# Side-chain changes in an antibody Fv directed at a GreA/GreB family factor

The target was a transcription elongation factor of the GreA/GreB family from Prosthecobacter.

Target sequence: MSKIHYYDRIRLRPLHTTESSEEDDLCIQIVYPQEADAVAGRISSEAPVGQAALHRKEGETITFNAQGQRMRMRIISIEKHGVTA

Starting Fv, with residues numbered sequentially along each chain: VH: QVQLVQSGAEVKKPGSSVKVSCKASGGYLFLQYISWVRQAPGQGLEWMGGILSFFGATNYAQKFQGRVTITADESTSTAYMELSSLRSEDTAVYYCARVKNYISRSSPFLVIIMKIWGQGTTVTVSS VL: QSALTQPASVSASPGQSITISCTGTSSDVGRIYAVSWYQQHPGKAPKLLIFDFSKRPSGVSHRFSGSKSGNTASLTISGLQAEDEADYYCASDQANSPIVFGTGTKVTVL

The predicted pose of the binder on its target:
């Protein structure tokens, strides 16, 4: 699997409990800061989750702080930019 | 398992405001994307906006910009939707729903669906 | 604005199949991208039936299927049953909104 680059869409699984499930999964797209729109899931590469995920691979666990809370998430899947049906 | 329980029915006068609550249980509101949808009598569904506390972000449908405010209180696991300057056409059932986003090769966007819905709150605006 | 067009009503007898269309406009603003379908019984909240045109969440009957062609999505209900009598809404993301609902279709089981 290739590393996460800009405009890739990734699926993240929170690991806050042993009871984590795919129902808790959150999708994001990493973008340059000027393109950020957090509610649309477009996340600045300078935001904590963006910094933690950029260049990582599928299956890796990332750790970061979000809104004052320490988060751990596993990278479940990566949809590479420019790979469309 | 997330459940969403909404506040009770409201009767309001034109020009006033209403604030509807949506309490999440069985989940961690910080990570939940909560959306608001309304349905006027005999009419279809209409998306109003949503909140995701994880990103500190809200989004509003253009039609409701300036009249709707969506907030969340993490300590009580409760989201709120407040609609101001009420008119008779705001008479509707107001739903909260937990949004799940996903990746589709058919869309350049992150796509949303609403899997878990509150029971609805009837707001009647009459003089 | 960019509501998705559905037929107002469709009816059929038990055991038959029906198809409900959901069409965006041909403009860039009204283009559909990924379509979901919701069922709503009177007085109840909507229930998700189909997402991403054709995918069924767990617990949803295989009698519900979805497809697309061009700027039109379709929901098919096979083996129609009395409990399928409800309102059905499509929804899609569009360029200017993360979600837009269709006009709704009332299904009547004869």
């Amino acid at each position: 699997m290739s590393k996460i680059h800009y405009y890739d869409r990734i699926r993240l699984r929170p690991l806050h409990t042993t009871e984590s499930s795919e129902e808790d999964d959150l999708c994001i797209q990493i973008v340059y800061p000027q393109e950020a729109d957090a509610v649309a899931g477009r996340i600045s590469s300078e935001a904590p989750v963006g910094q933690a995920a950029l260049h990582r691979k599928e299956g890796e666990t990332i750790t970061f702080n979000a809104q004052g809370q320490r988060m751990r998430m596993r990278i479940i899947s990566i949809e590479k930019h420019g790979v469309t049906a | 398992q997330v459940q969403l329980v909404q506040s009770g029915a409201e009767v309001k006068k034109p020009g006033s405001s209403v604030k509807v609550s949506c309490k999440a249980s069985g989940g961690y509101l910080f990570l939940q994307y909560i959306s608001w949808v309304r349905q006027a009598p005999g009419q279809g569904l209409e998306w109003m906006g949503g909140i995701l506390s994880f990103f500190g972000a809200t989004n509003y449908a253009q039609k409701f910009q300036g009249r709707v405010t969506i907030t969340a209180d993490e300590s009580t696991s409760t989201a709120y939707m407040e609609l101001s300057s009420l008119r008779s056409e705001d008479t509707a059932v107001y739903y909260c729903a937990r949004v799940k986003n996903y990746i589709s090769r058919s869309s350049p966007f992150l796509v949303i669906i609403m899997k878990i819905w509150g029971q609805g709150t009837t707001v009647t605006v009459s003089s | 604005q960019s509501a998705l067009t559905q037929p107002a009503s469709v009816s059929a007898s038990p055991g038959q199949s029906i198809t409900i269309s959901c069409t965006g406009t041909s403009s860039d603003v009204g283009r559909i991208y990924a379509v979901s379908w919701y069922q709503q019984h009177p007085g109840k909240a909507p229930k998700l039936l189909i997402f991403d045109f054709s995918k069924r969440p767990s617990g949803v009957s295989h009698r519900f299927s979805g497809s697309k062609s061009g700027n039109t999505a379709s929901l098919t209900i096979s083996g129609l049953q009395a409990e399928d009598e409800a309102d059905y809404y499509c929804a899609s993301d569009q360029a200017n909104s993360p979600i837009v609902f269709g006009t709704g279709t009332k299904v009547t089981v004869l």

All structures and binding outcomes described here came from computational prediction, and none was measured.

## 1. Heavy L52I/K115D

Heavy L52I/K115D was predicted to stabilize the complex and became the running best. In CDR-H2, I52 kept the leucine's light contact with target L26 and also grazed A38. In CDR-H3, K115 had formed a salt bridge with target E23, whereas D115 found no steady partner. Heavy R98 and K100 also lost hydrogen bonds to the target backbone, so the contacts did not explain the gain.

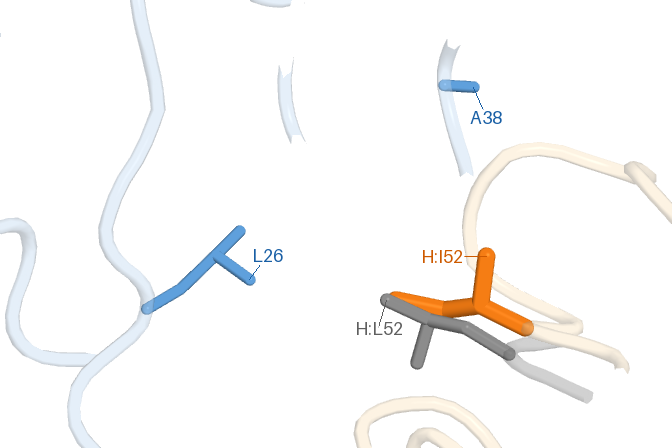
Heavy L52I beside target L26 and A38, with the old side chain in gray, the new one in orange and target residues in blue. Only one of the repeated predictions is pictured each time, with dashes for its possible hydrogen bonds; some don't hold up in repeat predictions, and the text doesn't count them.

## 2. Heavy Y33M/I103D

The calculation strongly disfavored heavy Y33M/I103D. In CDR-H3, I103 had rested against target R9, I10, C27 and E79. Aspartate formed a salt bridge with R9, but gave up the other packing and put a negative charge near E79. In CDR-H1, M33 only brushed target V39, which the tyrosine had covered. Lost packing and charge repulsion probably outweighed the new ion pair.

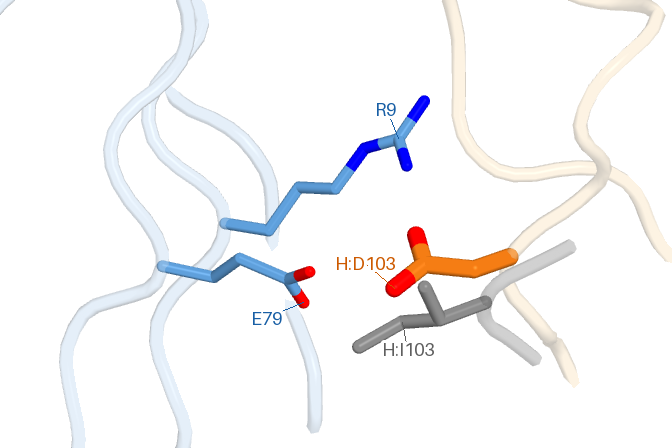
Heavy I103D with target R9 and E79, the old binder superimposed on the new pose.

## 3. Heavy A57I/T58G/I103P

Predicted binding was reduced by heavy A57I/T58G/I103P. The larger I57 in CDR-H2 reached target A38 and I43, while position 58 remained marginal. P103 kept target R9, C27 and E79 but lost I10. Glycine loosens a backbone and proline restricts it, so altered loop shape may also have offset the added packing.

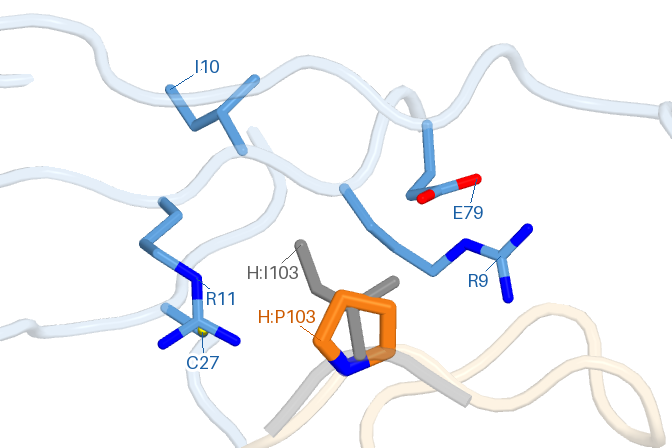
Heavy I103P among target R9, I10, R11, C27 and E79.

## 4. Heavy F55E/A57L

Heavy F55E/A57L was predicted to be harmful. The F55 ring in CDR-H2 had occupied a nonpolar patch formed by target I28, A38, I43 and V49. Glutamate made only glancing contacts, as might be expected of a charged group that is costly to remove from water. L57 settled against target A38, apparently without making up the loss.

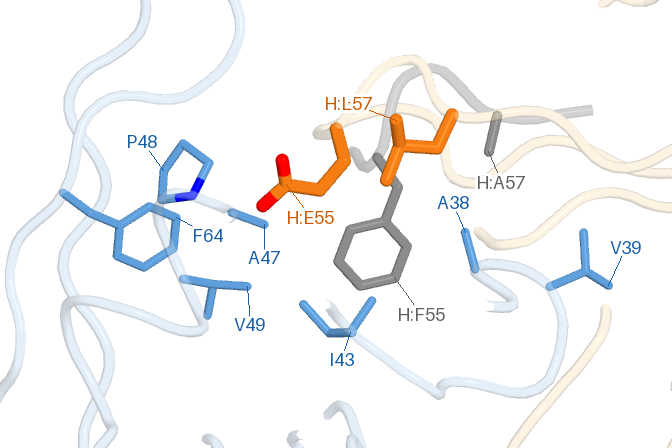
Heavy F55E/A57L with nearby target residues, including A38, I43 and V49.

## 5. Heavy F30Y/G56S/N59S

With heavy F30Y/G56S/N59S, predicted binding was essentially unchanged, and the running best stood. In CDR-H1, F30 had lain against target A66, Q67 and M71, of which tyrosine kept only M71. However, S56 and the backbone of heavy S53 gained hydrogen bonds to target Q67, and S59 preserved the contact with target V39. The new polar contacts may have balanced the lost packing.

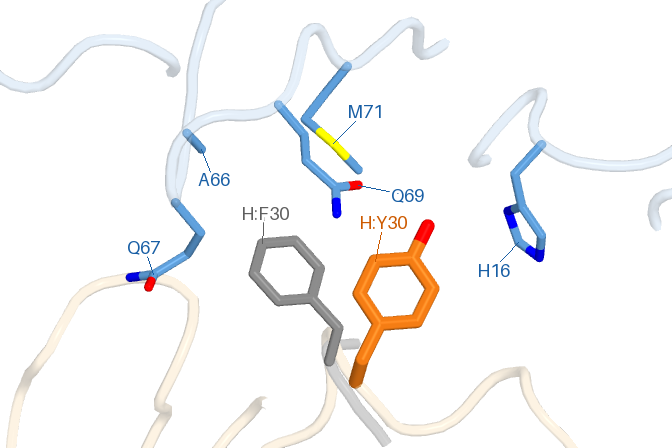
Heavy F30Y near target H16, A66, Q67, Q69 and M71.

## 6. Heavy S53G/G56F/I103L

Heavy S53G/G56F/I103L was predicted to destabilize the complex severely. Beforehand, S53 and G56 had skimmed target Q67, and I103 had occupied its site around target I10 and C27. The mutant could not be placed reliably on the target, so its contacts offered no explanation and no single change could be blamed.

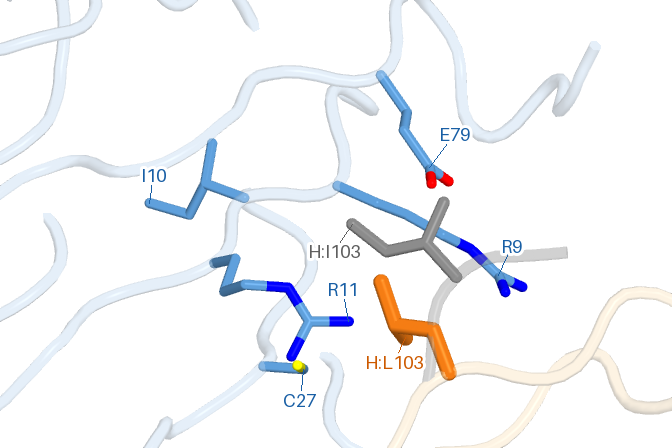
Heavy I103L with target R9, I10, R11, C27 and E79.

## 7. Heavy Y28I/Y33F

The CDR-H1 pair heavy Y28I/Y33F was predicted to be harmless, though it was not carried forward. Position 28 exchanged contact with target T17 for contact with H16. F33 met target V39 as the tyrosine had, suggesting that the ring mattered more there than the hydroxyl.

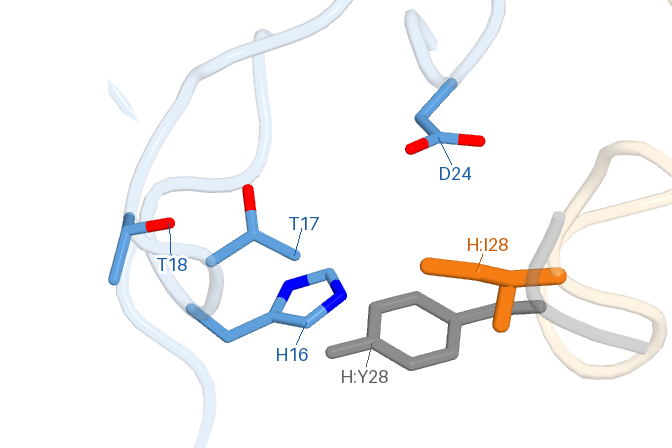
Heavy Y28I beside target H16, T17, T18 and D24.

## 8. Heavy S104W/light P98V

Heavy S104W/light P98V was disfavored by the calculation. Heavy position 104 kept its backbone hydrogen bond to target R9, and the bulky indole added no packing. In CDR-L3, light P98 had leaned on target V39, but valine made no lasting contact. Heavy P108 also lost a backbone hydrogen bond to target Q29. Either loss could have contributed.

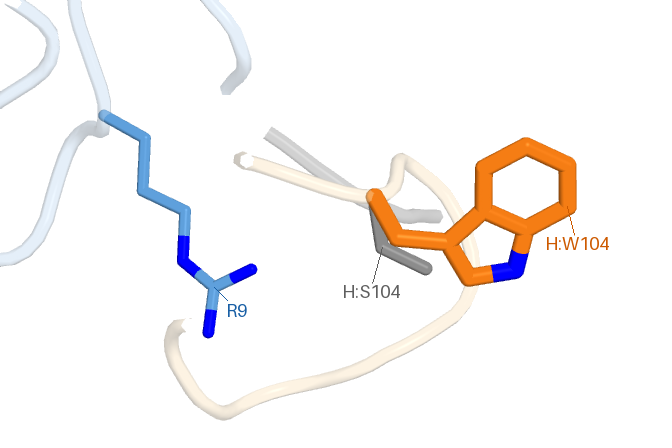
Heavy S104W next to target R9.

## 9. Heavy Y33A/F54M/S104W

Predicted binding was greatly reduced by heavy Y33A/F54M/S104W. A33 no longer reached target V39. In CDR-H2, F54 had spanned target L26, V49, F64, A66, M71 and M73, while methionine retained L26, F64 and M73. W104 now lay against target R9, C27 and I28, and heavy I103 lost its hold on target R9, I10 and C27. The tryptophan may have displaced its neighbor, but with several sites disturbed the cost could not be apportioned.

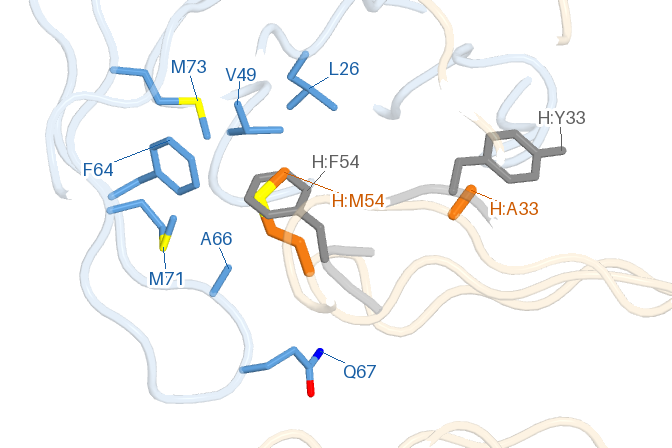
Heavy F54M/Y33A with target residues including L26, V49, F64, M71 and M73.

## 10. Heavy Y33F/I103L

Heavy Y33F/I103L was predicted to destabilize the complex. F33 still met target V39, and L103 kept the isoleucine's partners while adding target R11 and S77. Because Y33F had been tolerated in mutant 7, I103L was the likelier cause. The contacts showed no loss, but the branch near isoleucine's backbone may have suited the loop better than leucine's more distant fork.

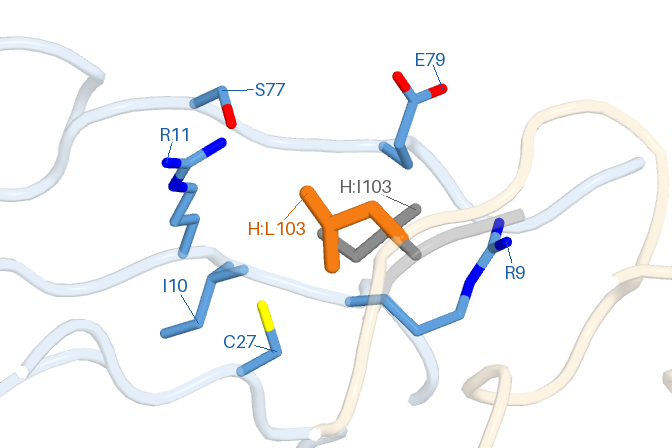
Heavy I103L among target R9, I10, R11, C27, S77 and E79.

## 11. Heavy F30Y/L31Q

The calculation disfavored heavy F30Y/L31Q. Y30 lost the phenylalanine's contacts with target A66, Q67 and M71. Its CDR-H1 neighbor L31 had rested on target P14, whereas glutamine turned to D24 and hydrogen-bonded to its backbone. A hydrogen bond that competes with water may have been a poor return for the nonpolar contacts surrendered.

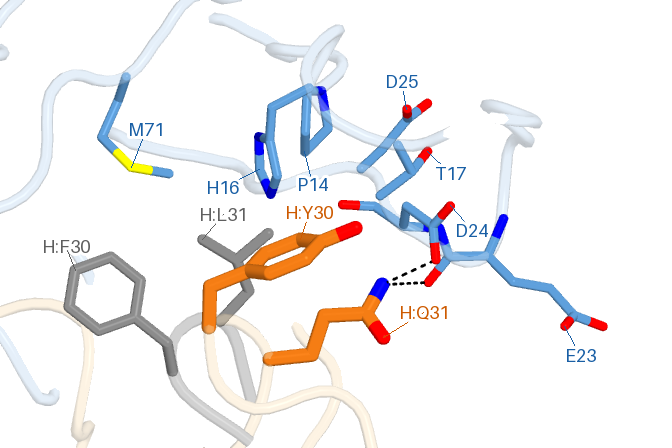
Heavy F30Y/L31Q with target residues including P14, D24 and M71.

## 12. Heavy L31Q/N101P

Heavy L31Q/N101P was predicted to be very harmful. Q31 merely grazed target P14 and D24. In CDR-H3, N101 had lain against target C27 and hydrogen-bonded to its backbone, while proline kept only a faint contact. Proline cannot donate a hydrogen bond and may also have bent the loop, plausibly compounding the loss at heavy position 31.

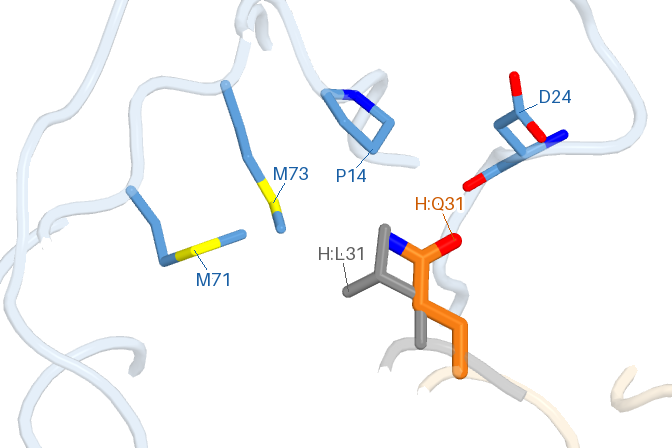
Heavy L31Q near target P14, D24, M71 and M73.

## 13. Heavy Y28N/I103M

With heavy Y28N/I103M, predicted binding was reduced. Y28 had contacted target T17, but the smaller asparagine found no steady partner. M103 kept target R9, I10 and C27 and exchanged E79 for R11. A flexible methionine may have fitted less snugly than isoleucine, although the loss at heavy position 28 could equally have mattered.

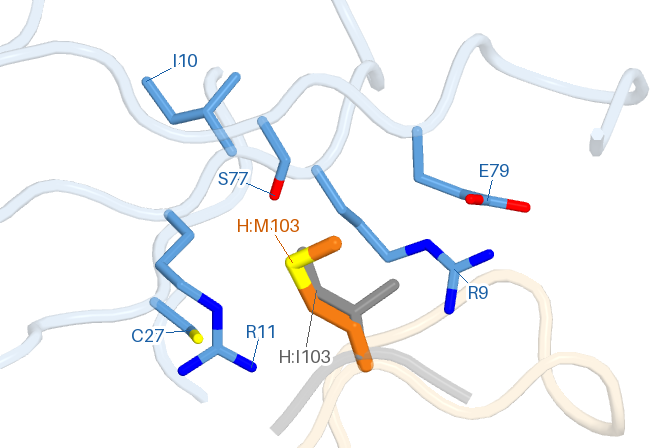
Heavy I103M among target R9, I10, R11, C27, S77 and E79.

## 14. Heavy F54I/F109E

The calculation favored heavy F54I/F109E, which became the running best. I54 retained target L26, F64, A66 and M71 while releasing V49 and M73. In CDR-H3, F109 had only skirted the polar target residues R9, Q29 and R42, and glutamate now formed a salt bridge with R42. Heavy Y28 also gained hydrogen bonds to target D24 and Q69. Replacing an underused ring with a complementary charge was a plausible source of the gain, though neither change was tested alone.

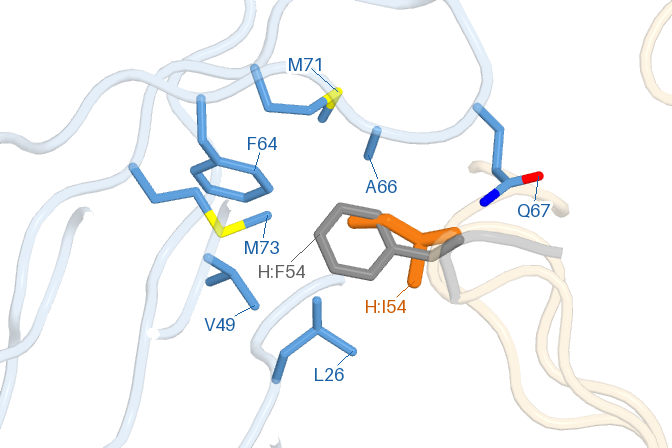
Heavy F54I against target L26, V49, F64, A66, Q67, M71 and M73.

## 15. Heavy F55L/P108L

Heavy F55L/P108L was predicted to destabilize the complex greatly. L55 kept target A38 and I43 but lost I28, and heavy I54 slipped away from target L26. In CDR-H3, L108 made a backbone hydrogen bond to target R9, which proline had only approached, while heavy Y28 and Q32 lost hydrogen bonds to target D24 and E23. Nonpolar character alone may have been insufficient at heavy position 55.

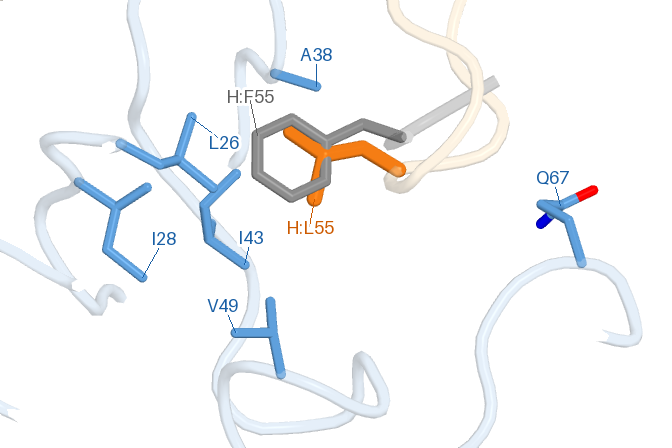
Heavy F55L with target L26, I28, A38, I43, V49 and Q67.

## 16. Heavy I54M/N101H/P108T

Predicted binding was improved by heavy I54M/N101H/P108T, and this mutant became the running best. M54 held target F64 and M71, trading L26 and A66 for M73. H101 replaced the asparagine's hydrogen bond to target C27 with bonds to the backbone of V39 and G41, and lay against C27, A40 and G41. An imidazole offers both a flat face and polar nitrogens, which seemed to suit this stretch of accessible backbone. T108 added a backbone hydrogen bond to target Q29, and light P98 regained target V39. The individual contributions could not be separated.

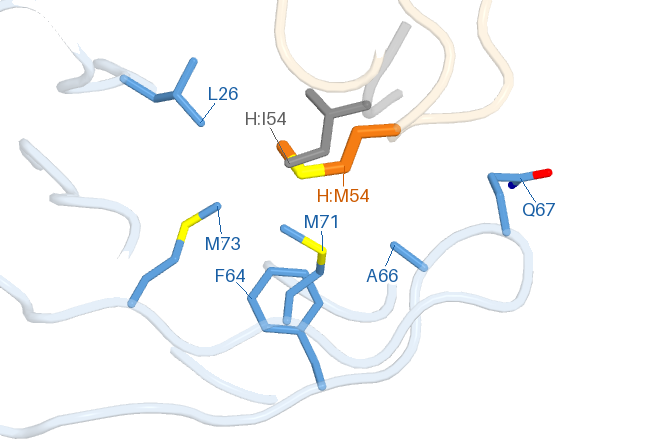
Heavy I54M against target L26, F64, A66, Q67, M71 and M73.

## 17. Heavy F55S/T108I

Heavy F55S/T108I was disfavored by the calculation. F55 had covered target I43 and V49, whereas the small, polar serine only brushed Q67. I108 lost the backbone hydrogen bond to target Q29. Heavy S53 and M54 formed new backbone hydrogen bonds to target Q67, but these apparently did not compensate.

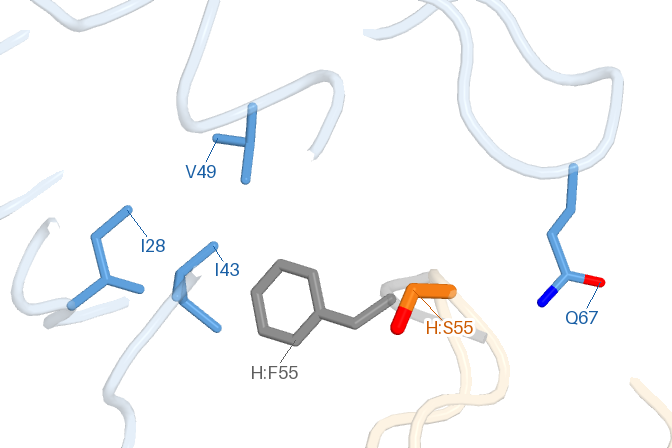
Heavy F55S near target I28, I43, V49 and Q67.

## 18. Heavy L31F/S53L

Heavy L31F/S53L left predicted binding about the same and was not retained. F31 kept target P14 and extended to D24, M71 and M73, while L53, like the serine, scarcely met target Q67. Elsewhere, heavy Y28 lost its hydrogen bond to target Q69, and heavy N59 lost those to target D37 and V39. Gains in one part of the interface seemed to be offset in another.

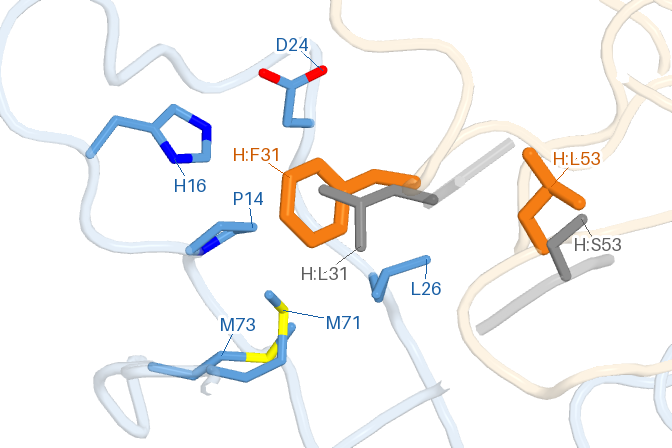
Heavy L31F/S53L with target P14, H16, D24, L26, M71 and M73.

## The final design and the target's preferences

Mutant 16 was the best design overall, with predicted binding much improved over the start. It carried heavy L52I/F54M/N101H/P108T/F109E/K115D, accumulated through mutants 1, 14 and 16.

Final sequence: VH: QVQLVQSGAEVKKPGSSVKVSCKASGGYLFLQYISWVRQAPGQGLEWMGGIISMFGATNYAQKFQGRVTITADESTSTAYMELSSLRSEDTAVYYCARVKHYISRSSTELVIIMDIWGQGTTVTVSS VL: QSALTQPASVSASPGQSITISCTGTSSDVGRIYAVSWYQQHPGKAPKLLIFDFSKRPSGVSHRFSGSKSGNTASLTISGLQAEDEADYYCASDQANSPIVFGTGTKVTVL

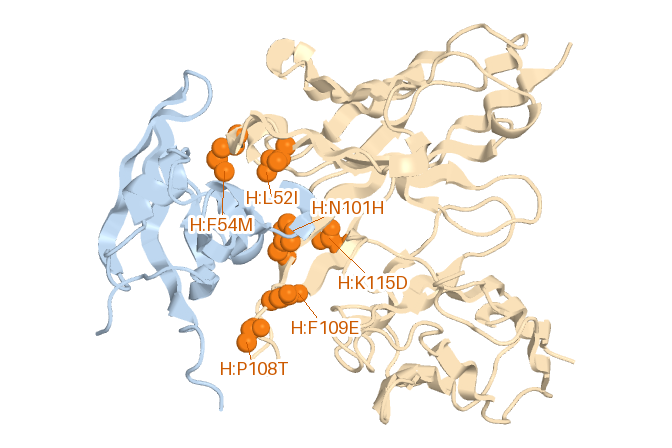
The final complex, with the target in pale blue, the binder in pale orange and side chains that differ from the start as orange spheres.

The predictions favored a binder built around well-fitted nonpolar side chains. Heavy position 103 was best left as isoleucine against target R9, I10, C27 and E79, and heavy position 55 as phenylalanine over target I43 and V49. Every mutant that replaced either was disfavored, even with leucine, although each also carried other changes. Heavy position 54 was more permissive, with isoleucine and methionine both appearing in favored mutants beside target F64 and M71. The favored designs also kept heavy F30 by target A66 and M71, a nonpolar residue at heavy 31 on target P14, and heavy L110 across target C27 to Q29. Target V39 was enclosed by an aromatic ring at heavy 33, together with heavy W47 and N59 and light P98 and I99.

Among polar groups, the calculation favored combinations containing histidine at heavy 101 to engage the target backbone at V39 and G41, threonine at heavy 108 by target Q29, and glutamate at heavy 109. The glutamate's salt bridge to target R42 was not evident in the final complex, and the original one from heavy K115 was dispensable.

The predictions argued against polar or charged replacements at heavy 31, 55 and 103, loss of the ring at heavy 33, proline at heavy 101 or 103, and tryptophan at heavy 104, all inferred from combined changes. In those mutants, a new hydrogen bond or salt bridge did not appear to repay the loss of established packing.